A tyrosine on one helix of the target, a DUF507 domain-containing protein, marks the site where this antibody Fv sits. Around it, hydrophobic side chains mingle with glutamates, and another helical stretch brings in lysine and arginine.

Target sequence: MILSKEYVGYLARHVVERLIKADVIATKAQPAVAQKVETAMLDELGMEDRINEEVRMILETYSDEMRKSGANYQEMFKKVKNELARKYKAVL

Starting antibody: VH: EVQLVQSGAEVKKPGESLKISCKGSGYGLIYDMIGWVRQMPGKGLEWMGMIILAFSLIHYSPSFQGQVTISADKSITTAYLQWSSLKASDTAMYYCARYSILESAFVVDPWGQGTLVTVSS VL: DIVMTQTPLSSPVTLGQPASISCRSSQSLLRSNGNTALSWLQQRPGQPPRLLIYKASTRFSGVPDRFSGSGAGTDFTLKISRVEAEDVGVYYCMQTLKVPFTFGGGTKVEIK

Here is the predicted structure of the unmutated complex.
Amino acid sequence: MILSKEYVGYLARHVVERLIKADVIATKAQPAVAQKVETAMLDELGMEDRINEEVRMILETYSDEMRKSGANYQEMFKKVKNELARKYKAVL
Amino acid sequence: EVQLVQSGAEVKKPGESLKISCKGSGYGLIYDMIGWVRQMPGKGLEWMGMIILAFSLIHYSPSFQGQVTISADKSITTAYLQWSSLKASDTAMYYCARYSILESAFVVDPWGQGTLVTVSS
Amino acid sequence: DIVMTQTPLSSPVTLGQPASISCRSSQSLLRSNGNTALSWLQQRPGQPPRLLIYKASTRFSGVPDRFSGSGAGTDFTLKISRVEAEDVGVYYCMQTLKVPFTFGGGTKVEIK
């Protein structure tokens, strides 16, 4: 987990503040909106971490096969990650 | 609750083809892996290979590569194990099992009830 | 391929007494994330296998606490603290570190 919960809260408040300043949104309950944005950001970051961990496990499990075939790790990581992203979006 | 239900027992002769099935139920199952395991009479378990149902990504054990075909029909959440020409040595119980990831570890649950395949002259 | 070796082949046990089953792998089963890719399965007579333990020592949901797993690296143990009649069957260790996944040869637990 690269970002702390405190830092995500900071980002959420500043994103909402900037959207209000730019007249993109309007609200009478800015703290509540910021809290909802923070929750959504934390959920999204947690999902990506889970996907990345699953990808690493799959690639590690096939590591001998990948080495024999000369497969590029970063290319395979991206391919498998794209496939697994549909798994988590379908659950939503 | 995920469940795996396999097709019924088969009695075949050498040289015949066969396709057995493993039908899953449960939300999200098509994104998990289904593996096949052979158990010859009185013997232990042998891993044959696995498939991710959603995009038909298959890995075969070297011992079974070219001997069987693993496939899937994701529209009915079903995995298949198939022989083009059965041998008497293919007589065994065949299980399917779901592989999922829990707490950053593989979990092998549930298992199908098994399909007994008997190949005799 | 990772070779899994189980001992003993058969373990006759008096009802209510402990049983201990060993499994050795030909290479470490420690995954880079710190988890150990070792599972224990139970196969009762006439039934499919069922999962007992994963990550070497974590009991799967619904498994009685008389089952415990231990070990690290290449040496693993399944213990049944007090064997019950329903525990009769064959027990397998299984590695899920690298394909092809592999099983131990099995240990038959029976009541004497």
């Amino acid at each position: 987990m690269i970002l702390s919960k405190e830092y995500v809260g900071y980002l959420a408040r500043h994103v909402v503040e900037r959207l209000i300043k730019a007249d993109v949104i309007a609200t009478k309950a800015q703290p509540a909106v910021a809290q909802k944005v923070e929750t959504a950001m934390l959920d999204e970051l947690g999902m990506e971490d889970r996907i990345n961990e699953e990808v690493r496990m799959i690639l590690e499990t096939y590591s001998d096969e990948m080495r024999k075939s000369g497969a590029n790790y970063q290319e395979m990581f991206k391919k498998v990650k794209n496939e697994l992203a549909r798994k988590y979006k379908a659950v939503l | 609750e995920v469940q795996l239900v396999q097709s019924g027992a088969e009695v075949k002769k050498p040289g015949e083809s066969l396709k057995i099935s493993c039908k899953g139920s449960g939300y999200g199952l098509i994104y998990d892996m289904i593996g096949w395991v052979r158990q010859m009479p009185g013997k232990g378990l042998e891993w044959m290979g696995m498939i991710i149902l959603a995009f038909s990504l298959i890995h075969y054990s070297p011992s079974f590569q070219g001997q069987v075909t693993i496939s899937a029909d994701k529209s009915i959440t079903t995995a298949y194990l198939q022989w083009s020409s059965l041998k008497a040595s293919d007589t065994a119980m065949y299980y399917c099992a779901r592989y999922s990831i829990l707490e950053s570890a593989f979990v092998v649950d549930p298992w199908g009830q098994g399909t007994l395949v008997t190949v005799s002259s | 391929d990772i070779v899994m070796t189980q001992t003993p082949l058969s373990s006759p046990v008096t009802l209510g007494q402990p049983a201990s089953i060993s499994c050795r792998s030909s290479q470490s089963l420690l995954r880079s994330n710190g988890n150990t890719a070792l599972s224990w399965l139970q196969q009762r007579p006439g039934q499919p296998p069922r999962l007992l333990i994963y990550k070497a020592s974590t009991r799967f949901s619904g498994v009685p606490d008389r089952f415990s797993g231990s070990g690290a690296g290449t040496d693993f143990t399944l213990k049944i603290s007090r064997v019950e009649a329903e525990d009769v069957g064959v027990y397998y260790c299984m590695q899920t570190l690298k394909v092809p996944f592999t099983f131990g040869g099995g240990t038959k637990v029976e009541i004497k």

Numbering is sequential along each chain. Initially, the second heavy-chain CDR loop meets that tyrosine, target Tyr62, while the first reaches target Lys87 and the third covers target Glu54 and Met57. The light chain lies along target Glu53, Glu60 and Thr61.

Each mutant is built on the parent, the best design so far, and its mutations carry forward only if it improves on that parent. All structures and binding effects are computed estimates that experiments would have to confirm.

## Heavy-chain 50

Heavy-chain Met50→Gly removes a side chain that rests against target Tyr62. The mutation is predicted to boost binding, and the mutant becomes the parent. Gly50 makes no lasting contact, but heavy-chain Met33 now meets target Tyr62, and heavy-chain Tyr31 and Phe55 reach target Glu83 and Val80, respectively. Contacts with target Ala90 and Val91 fall away, suggesting that the freed space lets the loops settle differently.

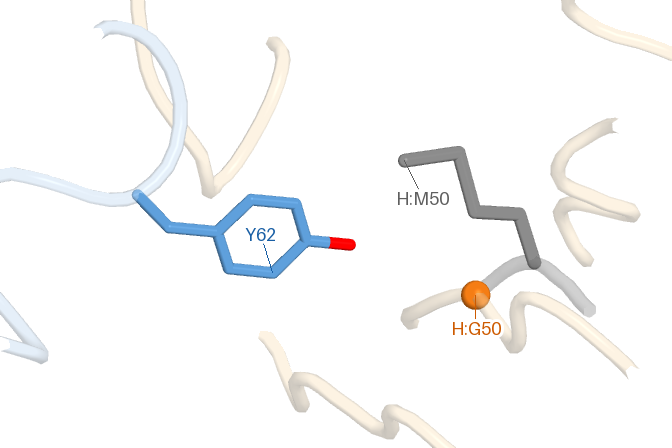
Heavy-chain Met50→Gly beside target Tyr62, with the old side chain gray, the new residue orange and the target blue. Here and below, any dashes link polar atoms that lie close in one sampled model; the text goes by what most predictions agree on, which may be fewer bonds.

## Heavy-chain 55 and 104

In heavy-chain Phe55→Leu/Ser104→Gly, the outgoing phenylalanine lies against target Val80 and Glu83, while the serine grazes target Glu53 and Met57. This mutant is expected to be a stronger binder, and both mutations are kept. Leu55 retains the ring's partners and adds target Lys79, while Gly104 only brushes the surface. Leucine may fit this helix better, or glycine may relax its loop.

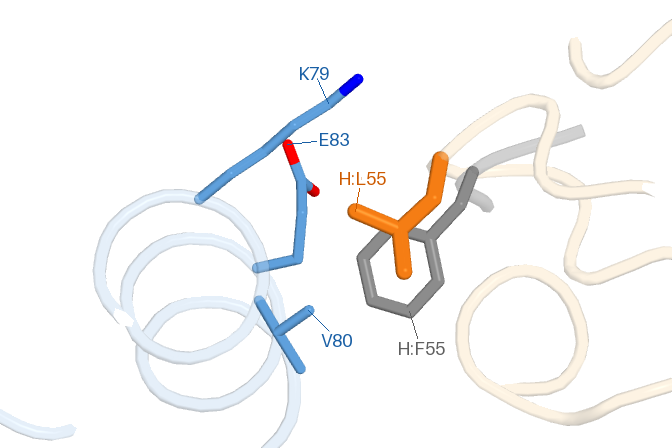
Heavy-chain Phe55→Leu with target Lys79, Val80 and Glu83.

## Heavy-chain 50 and 52, light-chain 101

Heavy-chain Gly50→Met/Ile52→Tyr comes with light-chain Phe101→Tyr. Gly50 has no regular partner, Ile52 skims target Ile58 and Tyr62, and Phe101 leans on target Thr61. The combination is predicted to boost binding and becomes the parent.

Tyr52 nestles against target Ile58, Tyr62 and Val80, with a backbone hydrogen bond to Tyr62. Heavy-chain Leu57 gains target Met76, though heavy-chain Leu55 loses target Val80 and Glu83. The restored Met50 and the new Tyr101 make only glancing contact. The larger ring at 52 plausibly helps by covering hydrophobic surface, but its effect is not isolated.

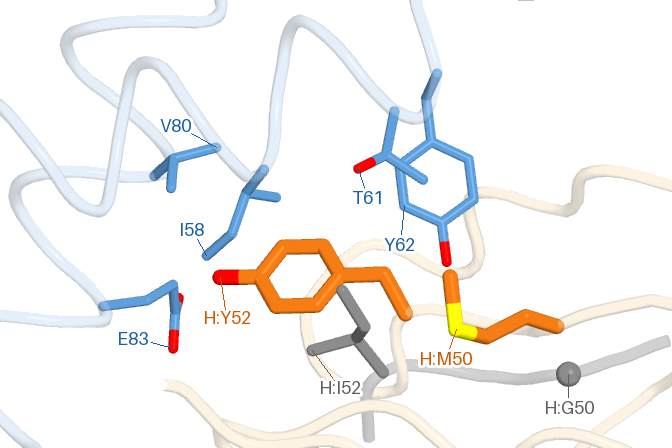
Heavy-chain Gly50→Met/Ile52→Tyr with target Ile58, Thr61, Tyr62 and Val80.

## Heavy-chain 31 and 101

Heavy-chain Tyr31→Arg/Ile101→Arg replaces a ring lying on target Glu83, Arg86 and Lys87, and an isoleucine covering target Glu54, Met57 and Ile58. A far weaker binder is expected. Arg101 forms a salt bridge with target Glu54 but leaves target Ile58, and Arg31 disengages, perhaps repelled by the basic residues opposite. The new ion pair apparently cannot repay the lost packing.

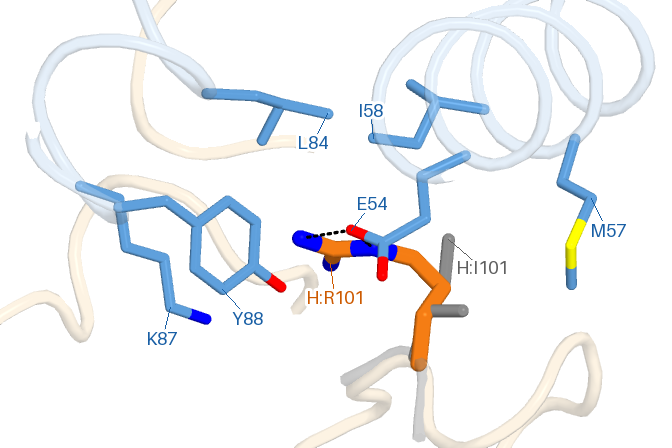
Heavy-chain Ile101→Arg with target Glu54, Met57, Ile58 and Lys87.

## Heavy-chain 58, light-chain 33

Heavy-chain Ile58→Asp alters a residue at the fringe of target Tyr62 and Glu65, while light-chain Asn33→Ser alters one hydrogen-bonded to target Glu53. Together they are predicted to diminish binding. The shorter serine loses that bond, and light-chain Arg31 slips off target Met57. Asp58 remains peripheral, though its charge may be unwelcome near target Glu65.

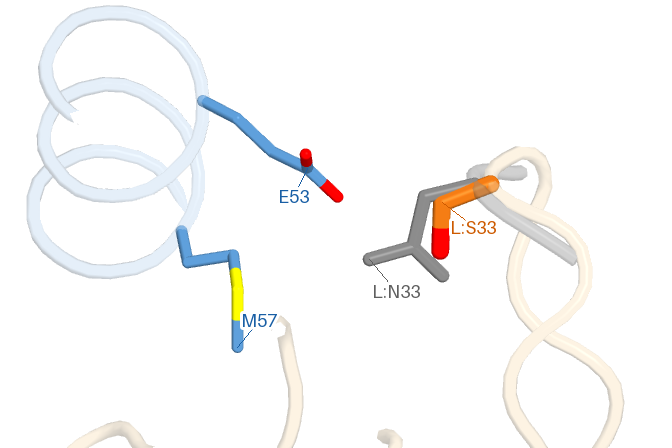
Light-chain Asn33→Ser with target Glu53 and Met57.

## Heavy-chain 33 and 101, light-chain 33

Heavy-chain Met33→Phe/Ile101→Thr joins light-chain Asn33→Lys. In the parent, Met33 touches target Tyr62, Ile101 covers target Glu54, Met57 and Ile58, and Asn33 bonds to target Glu53. The mutant is expected to be a much weaker binder. Phe33 adds target Ile58 and Lys33 forms a salt bridge with target Glu53, while Thr101 hydrogen-bonds to target Glu54 but leaves target Ile58. Reduced hydrophobic bulk at 101 is one possible cause.

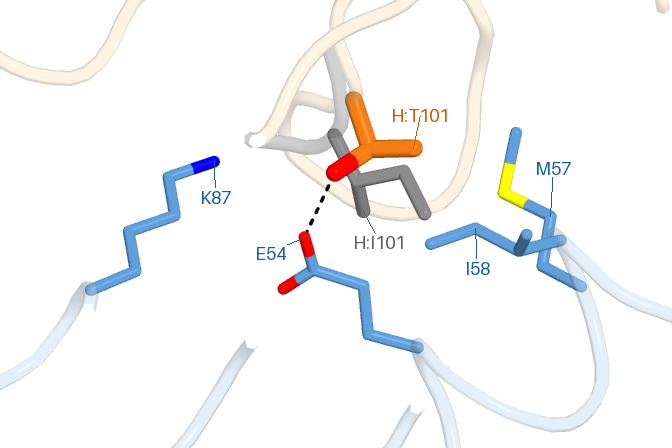
Heavy-chain Ile101→Thr with target Glu54, Met57, Ile58 and Lys87.

## Heavy-chain 59 and 101

Heavy-chain His59→Arg/Ile101→Thr changes the same isoleucine, plus a histidine that rests on target Tyr62 and hydrogen-bonds to target Glu65. The pair is predicted to diminish binding sharply. Arg59 abandons target Glu65 for a salt bridge with target Asp64. Thr101 makes hydrogen bonds with target Glu54, Lys87 and Tyr88 but loses target Met57. Polar groups must shed water to pair up, so these new bonds may yield little.

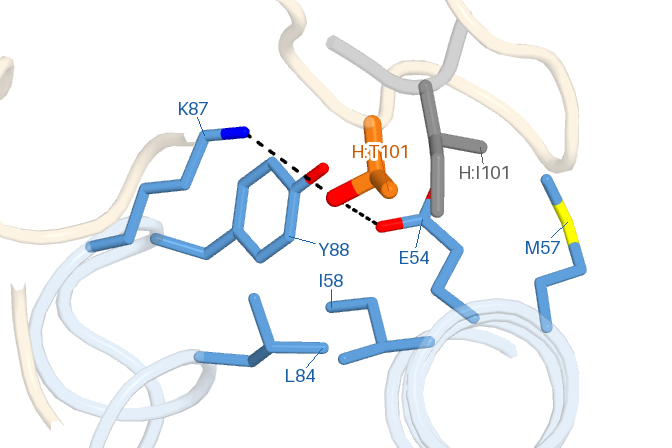
Heavy-chain Ile101→Thr with target Glu54, Met57, Lys87 and Tyr88.

## Heavy-chain 57 and 104

Heavy-chain Leu57→Phe/Gly104→Asp enlarges a leucine touching target Tyr62 and Met76, and a glycine skirting target Glu53 and Met57. Predicted binding is about the same, so the parent stays. Phe57 keeps both partners, as suits a hydrophobic exchange. Asp104 meets target Glu53, but repulsion from nearby target Glu54 may cancel any benefit.

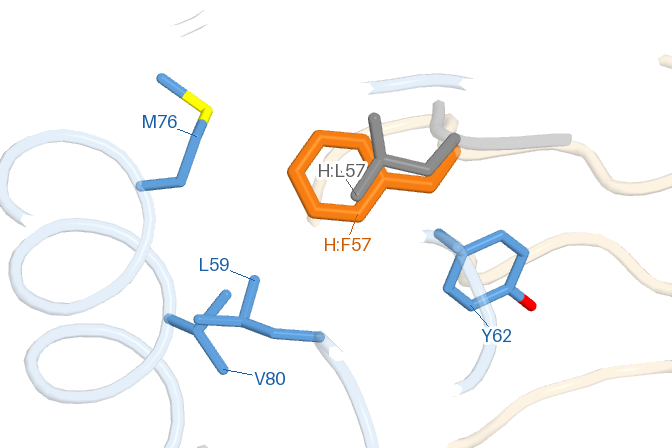
Heavy-chain Leu57→Phe with target Tyr62 and Met76.

## Heavy-chain 51 and 101

In heavy-chain Ile51→Trp/Ile101→Tyr, the first isoleucine hardly reaches target Tyr62, while the second covers target Glu54, Met57 and Ile58. The mutant is expected to be a comparable binder. Trp51 stays marginal. Tyr101 holds target Glu54 and Met57, exchanging target Ile58 for packing and a hydrogen bond with target Glu53. A large uncharged ring seems able to stand in for isoleucine.

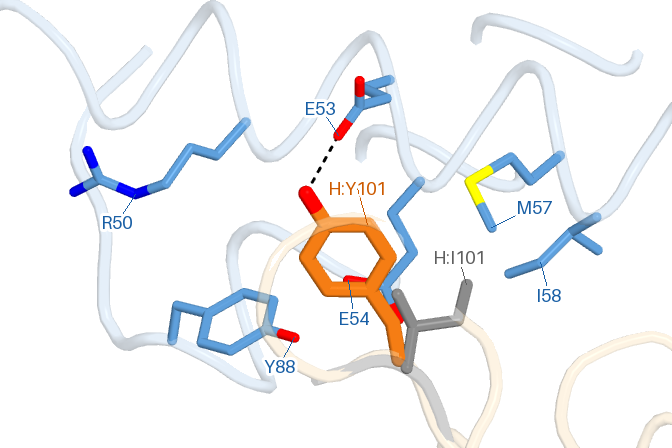
Heavy-chain Ile101→Tyr with target Glu53, Glu54, Met57 and Ile58.

## Light-chain 31

Light-chain Arg31→Leu replaces a residue that lies on target Met57 and forms a salt bridge with target Glu60. Binding is predicted to remain essentially unchanged. Leucine keeps neither contact, which suggests that the salt bridge adds little, as often happens where water competes for charged groups.

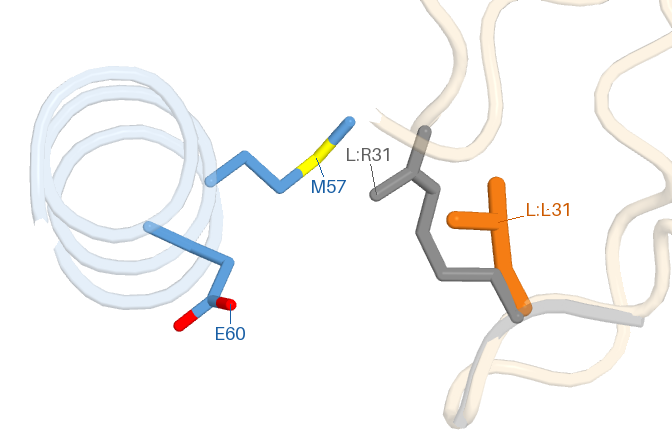
Light-chain Arg31→Leu with target Met57 and Glu60.

## Heavy-chain 27 and 31

Heavy-chain Tyr27→Lys/Tyr31→Gln exchanges two rings. Tyr27 touches target Lys89 and hydrogen-bonds to the backbone of target Lys87, while Tyr31 spans target Glu83, Arg86 and Lys87. The expected result is a similar binder. Lys27 sits near the like charge of target Lys89, but Gln31 keeps target Lys87 and adds a hydrogen bond to target Glu83, which may compensate.

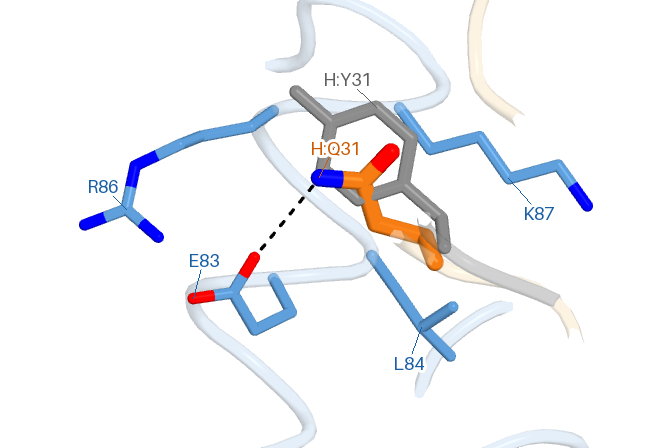
Heavy-chain Tyr31→Gln with target Glu83, Arg86 and Lys87.

## Heavy-chain 32 and 52

Heavy-chain Asp32→Pro/Tyr52→Arg changes the salt-bridge partner of target Lys87 and the ring set against target Ile58, Tyr62 and Val80. These mutations are predicted to diminish binding greatly. Pro32 loses the bridge and may distort its loop, where heavy-chain Tyr27 and Tyr31 also shed contacts. Arg52 pairs with target Glu83 but gives up target Val80, and its charge probably suits this hydrophobic patch poorly.

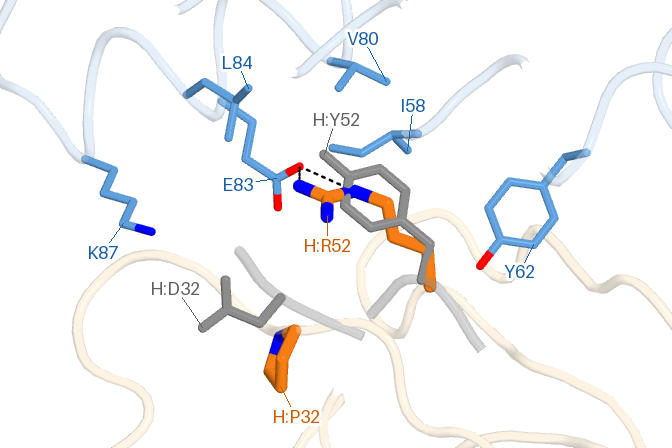
Heavy-chain Asp32→Pro/Tyr52→Arg with target Tyr62, Val80, Glu83 and Lys87.

## Heavy-chain 58, light-chain 99

Heavy-chain Ile58→Met and light-chain Val99→Tyr alter lightly engaged residues, the first near target Tyr62 and Glu65, the second near target Thr61. This mutant is expected to be a far weaker binder. Met58 stays peripheral, while Tyr99 presses on target Thr61 and hydrogen-bonds to it. Heavy-chain Met33 loses target Tyr62 and heavy-chain Tyr27 loses its hold, so the bulky ring may shift the antibody's seating.

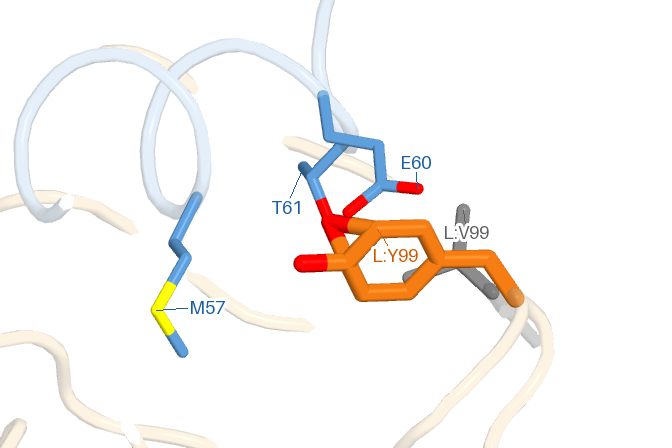
Light-chain Val99→Tyr with target Met57, Glu60 and Thr61.

## Heavy-chain 59

Heavy-chain His59→Lys replaces the ring that rests on target Tyr62 and Glu65 and hydrogen-bonds to the latter. On its own, the mutation is predicted to diminish binding. Lys59 still touches target Tyr62 and forms a salt bridge with target Glu65. A compact ring probably fits here better than a long, flexible cation, which agrees with the earlier arginine mutant.

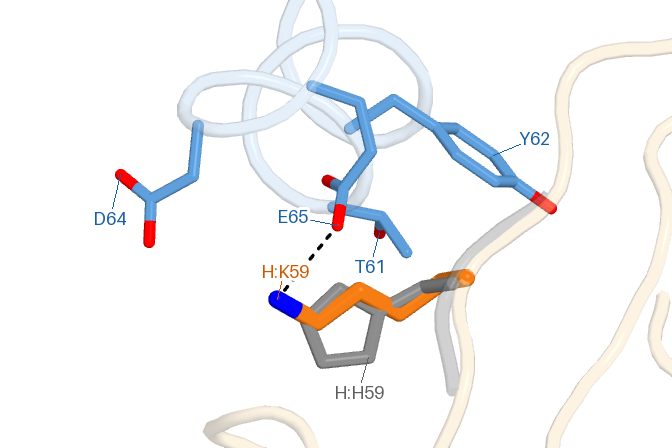
Heavy-chain His59→Lys with target Tyr62, Asp64 and Glu65.

## Heavy-chain 31 and 101, light-chain 33

Heavy-chain Tyr31→Phe/Ile101→Val accompanies light-chain Asn33→Leu. Tyr31 spans target Glu83, Arg86 and Lys87, Ile101 covers target Glu54, Met57 and Ile58, and Asn33 bonds to target Glu53. A weaker binder is expected. Phe31 loses target Glu83, Val101 loses target Met57, and the Leu33 side chain cannot hydrogen-bond. These losses may together outweigh new backbone bonds from the third heavy-chain loop to target Glu54 and Lys87.

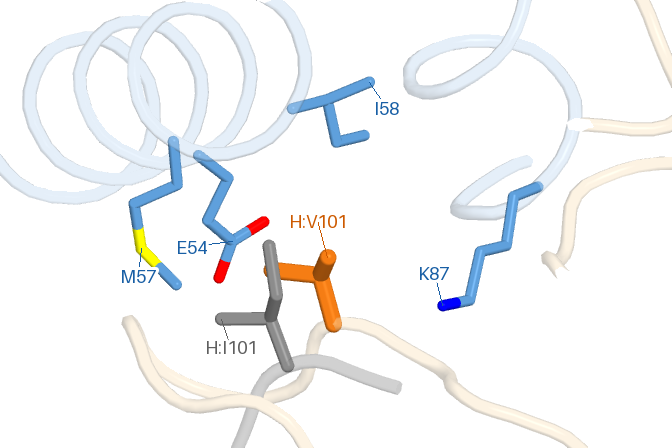
Heavy-chain Ile101→Val with target Glu54, Met57, Ile58 and Lys87.

## Heavy-chain 33 and 52

Heavy-chain Met33→Phe/Tyr52→Leu changes two partners of target Tyr62, the second also touching target Ile58 and Val80. The prediction is greatly diminished binding. Phe33 reaches target Ile58 and Tyr62, but Leu52 scarcely meets them and loses target Val80. Leucine may be too small for the patch, although Phe33, present in two much weaker predicted binders, could share the blame.

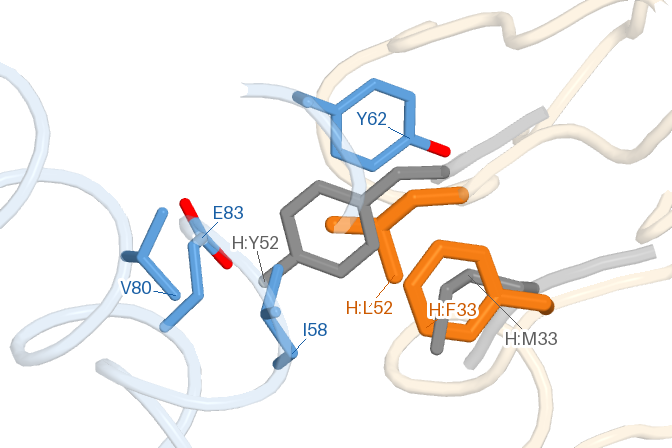
Heavy-chain Met33→Phe/Tyr52→Leu with target Ile58, Tyr62 and Val80.

## Heavy-chain 57

Heavy-chain Leu57→Ile moves the branch point of a side chain touching target Tyr62 and Met76. The mutant is expected to bind about as well as the parent. Ile57 keeps target Tyr62 and trades target Met76 for Glu65, suggesting that several hydrophobic shapes fit here.

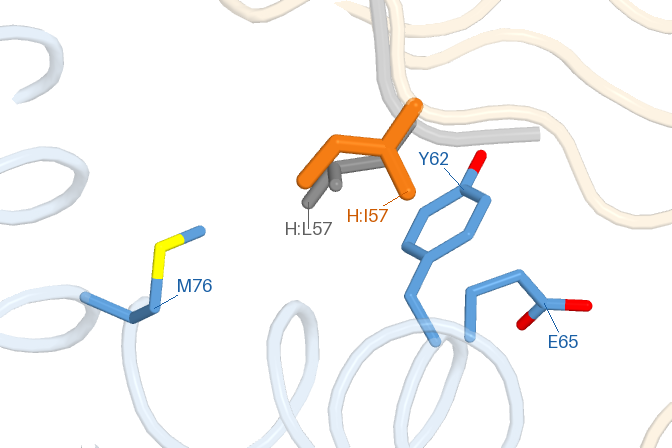
Heavy-chain Leu57→Ile with target Tyr62, Glu65 and Met76.

## What the target favors

The best design is the third mutant, which differs from the start by heavy-chain Ile52→Tyr/Phe55→Leu/Ser104→Gly and light-chain Phe101→Tyr. It is expected to be a far stronger binder than the starting antibody.

Final antibody: VH: EVQLVQSGAEVKKPGESLKISCKGSGYGLIYDMIGWVRQMPGKGLEWMGMIYLALSLIHYSPSFQGQVTISADKSITTAYLQWSSLKASDTAMYYCARYSILEGAFVVDPWGQGTLVTVSS VL: DIVMTQTPLSSPVTLGQPASISCRSSQSLLRSNGNTALSWLQQRPGQPPRLLIYKASTRFSGVPDRFSGSGAGTDFTLKISRVEAEDVGVYYCMQTLKVPYTFGGGTKVEIK

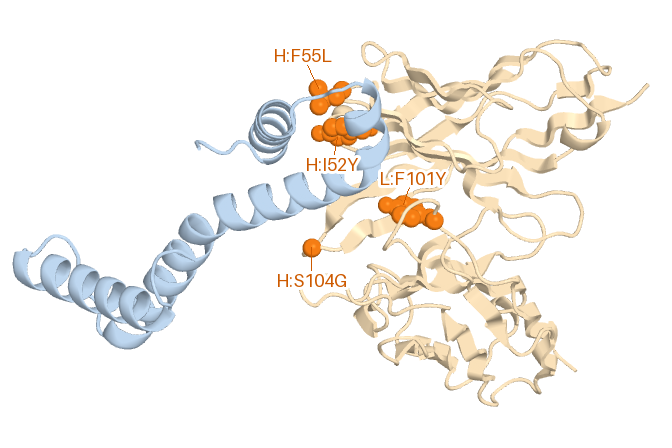
The final complex, with the target pale blue, the antibody pale orange and side chains that differ from the start as orange spheres.

The predictions favor close, largely hydrophobic packing around target Tyr62. Heavy-chain Tyr52 links it with target Ile58 and Val80, supported by heavy-chain Met33, His59 and a hydrophobic residue at 57. Heavy-chain 101 does best with a sizable uncharged side chain, isoleucine or tyrosine, over target Glu54 and Met57. Among polar contacts, the favored design pairs heavy-chain Asp32 with target Lys87 and light-chain Asn33 with target Glu53. Heavy-chain 31 appears to accept tyrosine or glutamine, both of which reach target Glu83, while heavy-chain 27 and light-chain 31 look tolerant.

The predictions argue against long cations at heavy-chain 59, losing the ring at heavy-chain 52, small or charged residues at heavy-chain 101, and extra bulk at light-chain 99. Apart from lysine at 59, these cautions rest on combined mutations. Despite the site's many charges, trading snug packing for a new salt bridge is never predicted to help in this series.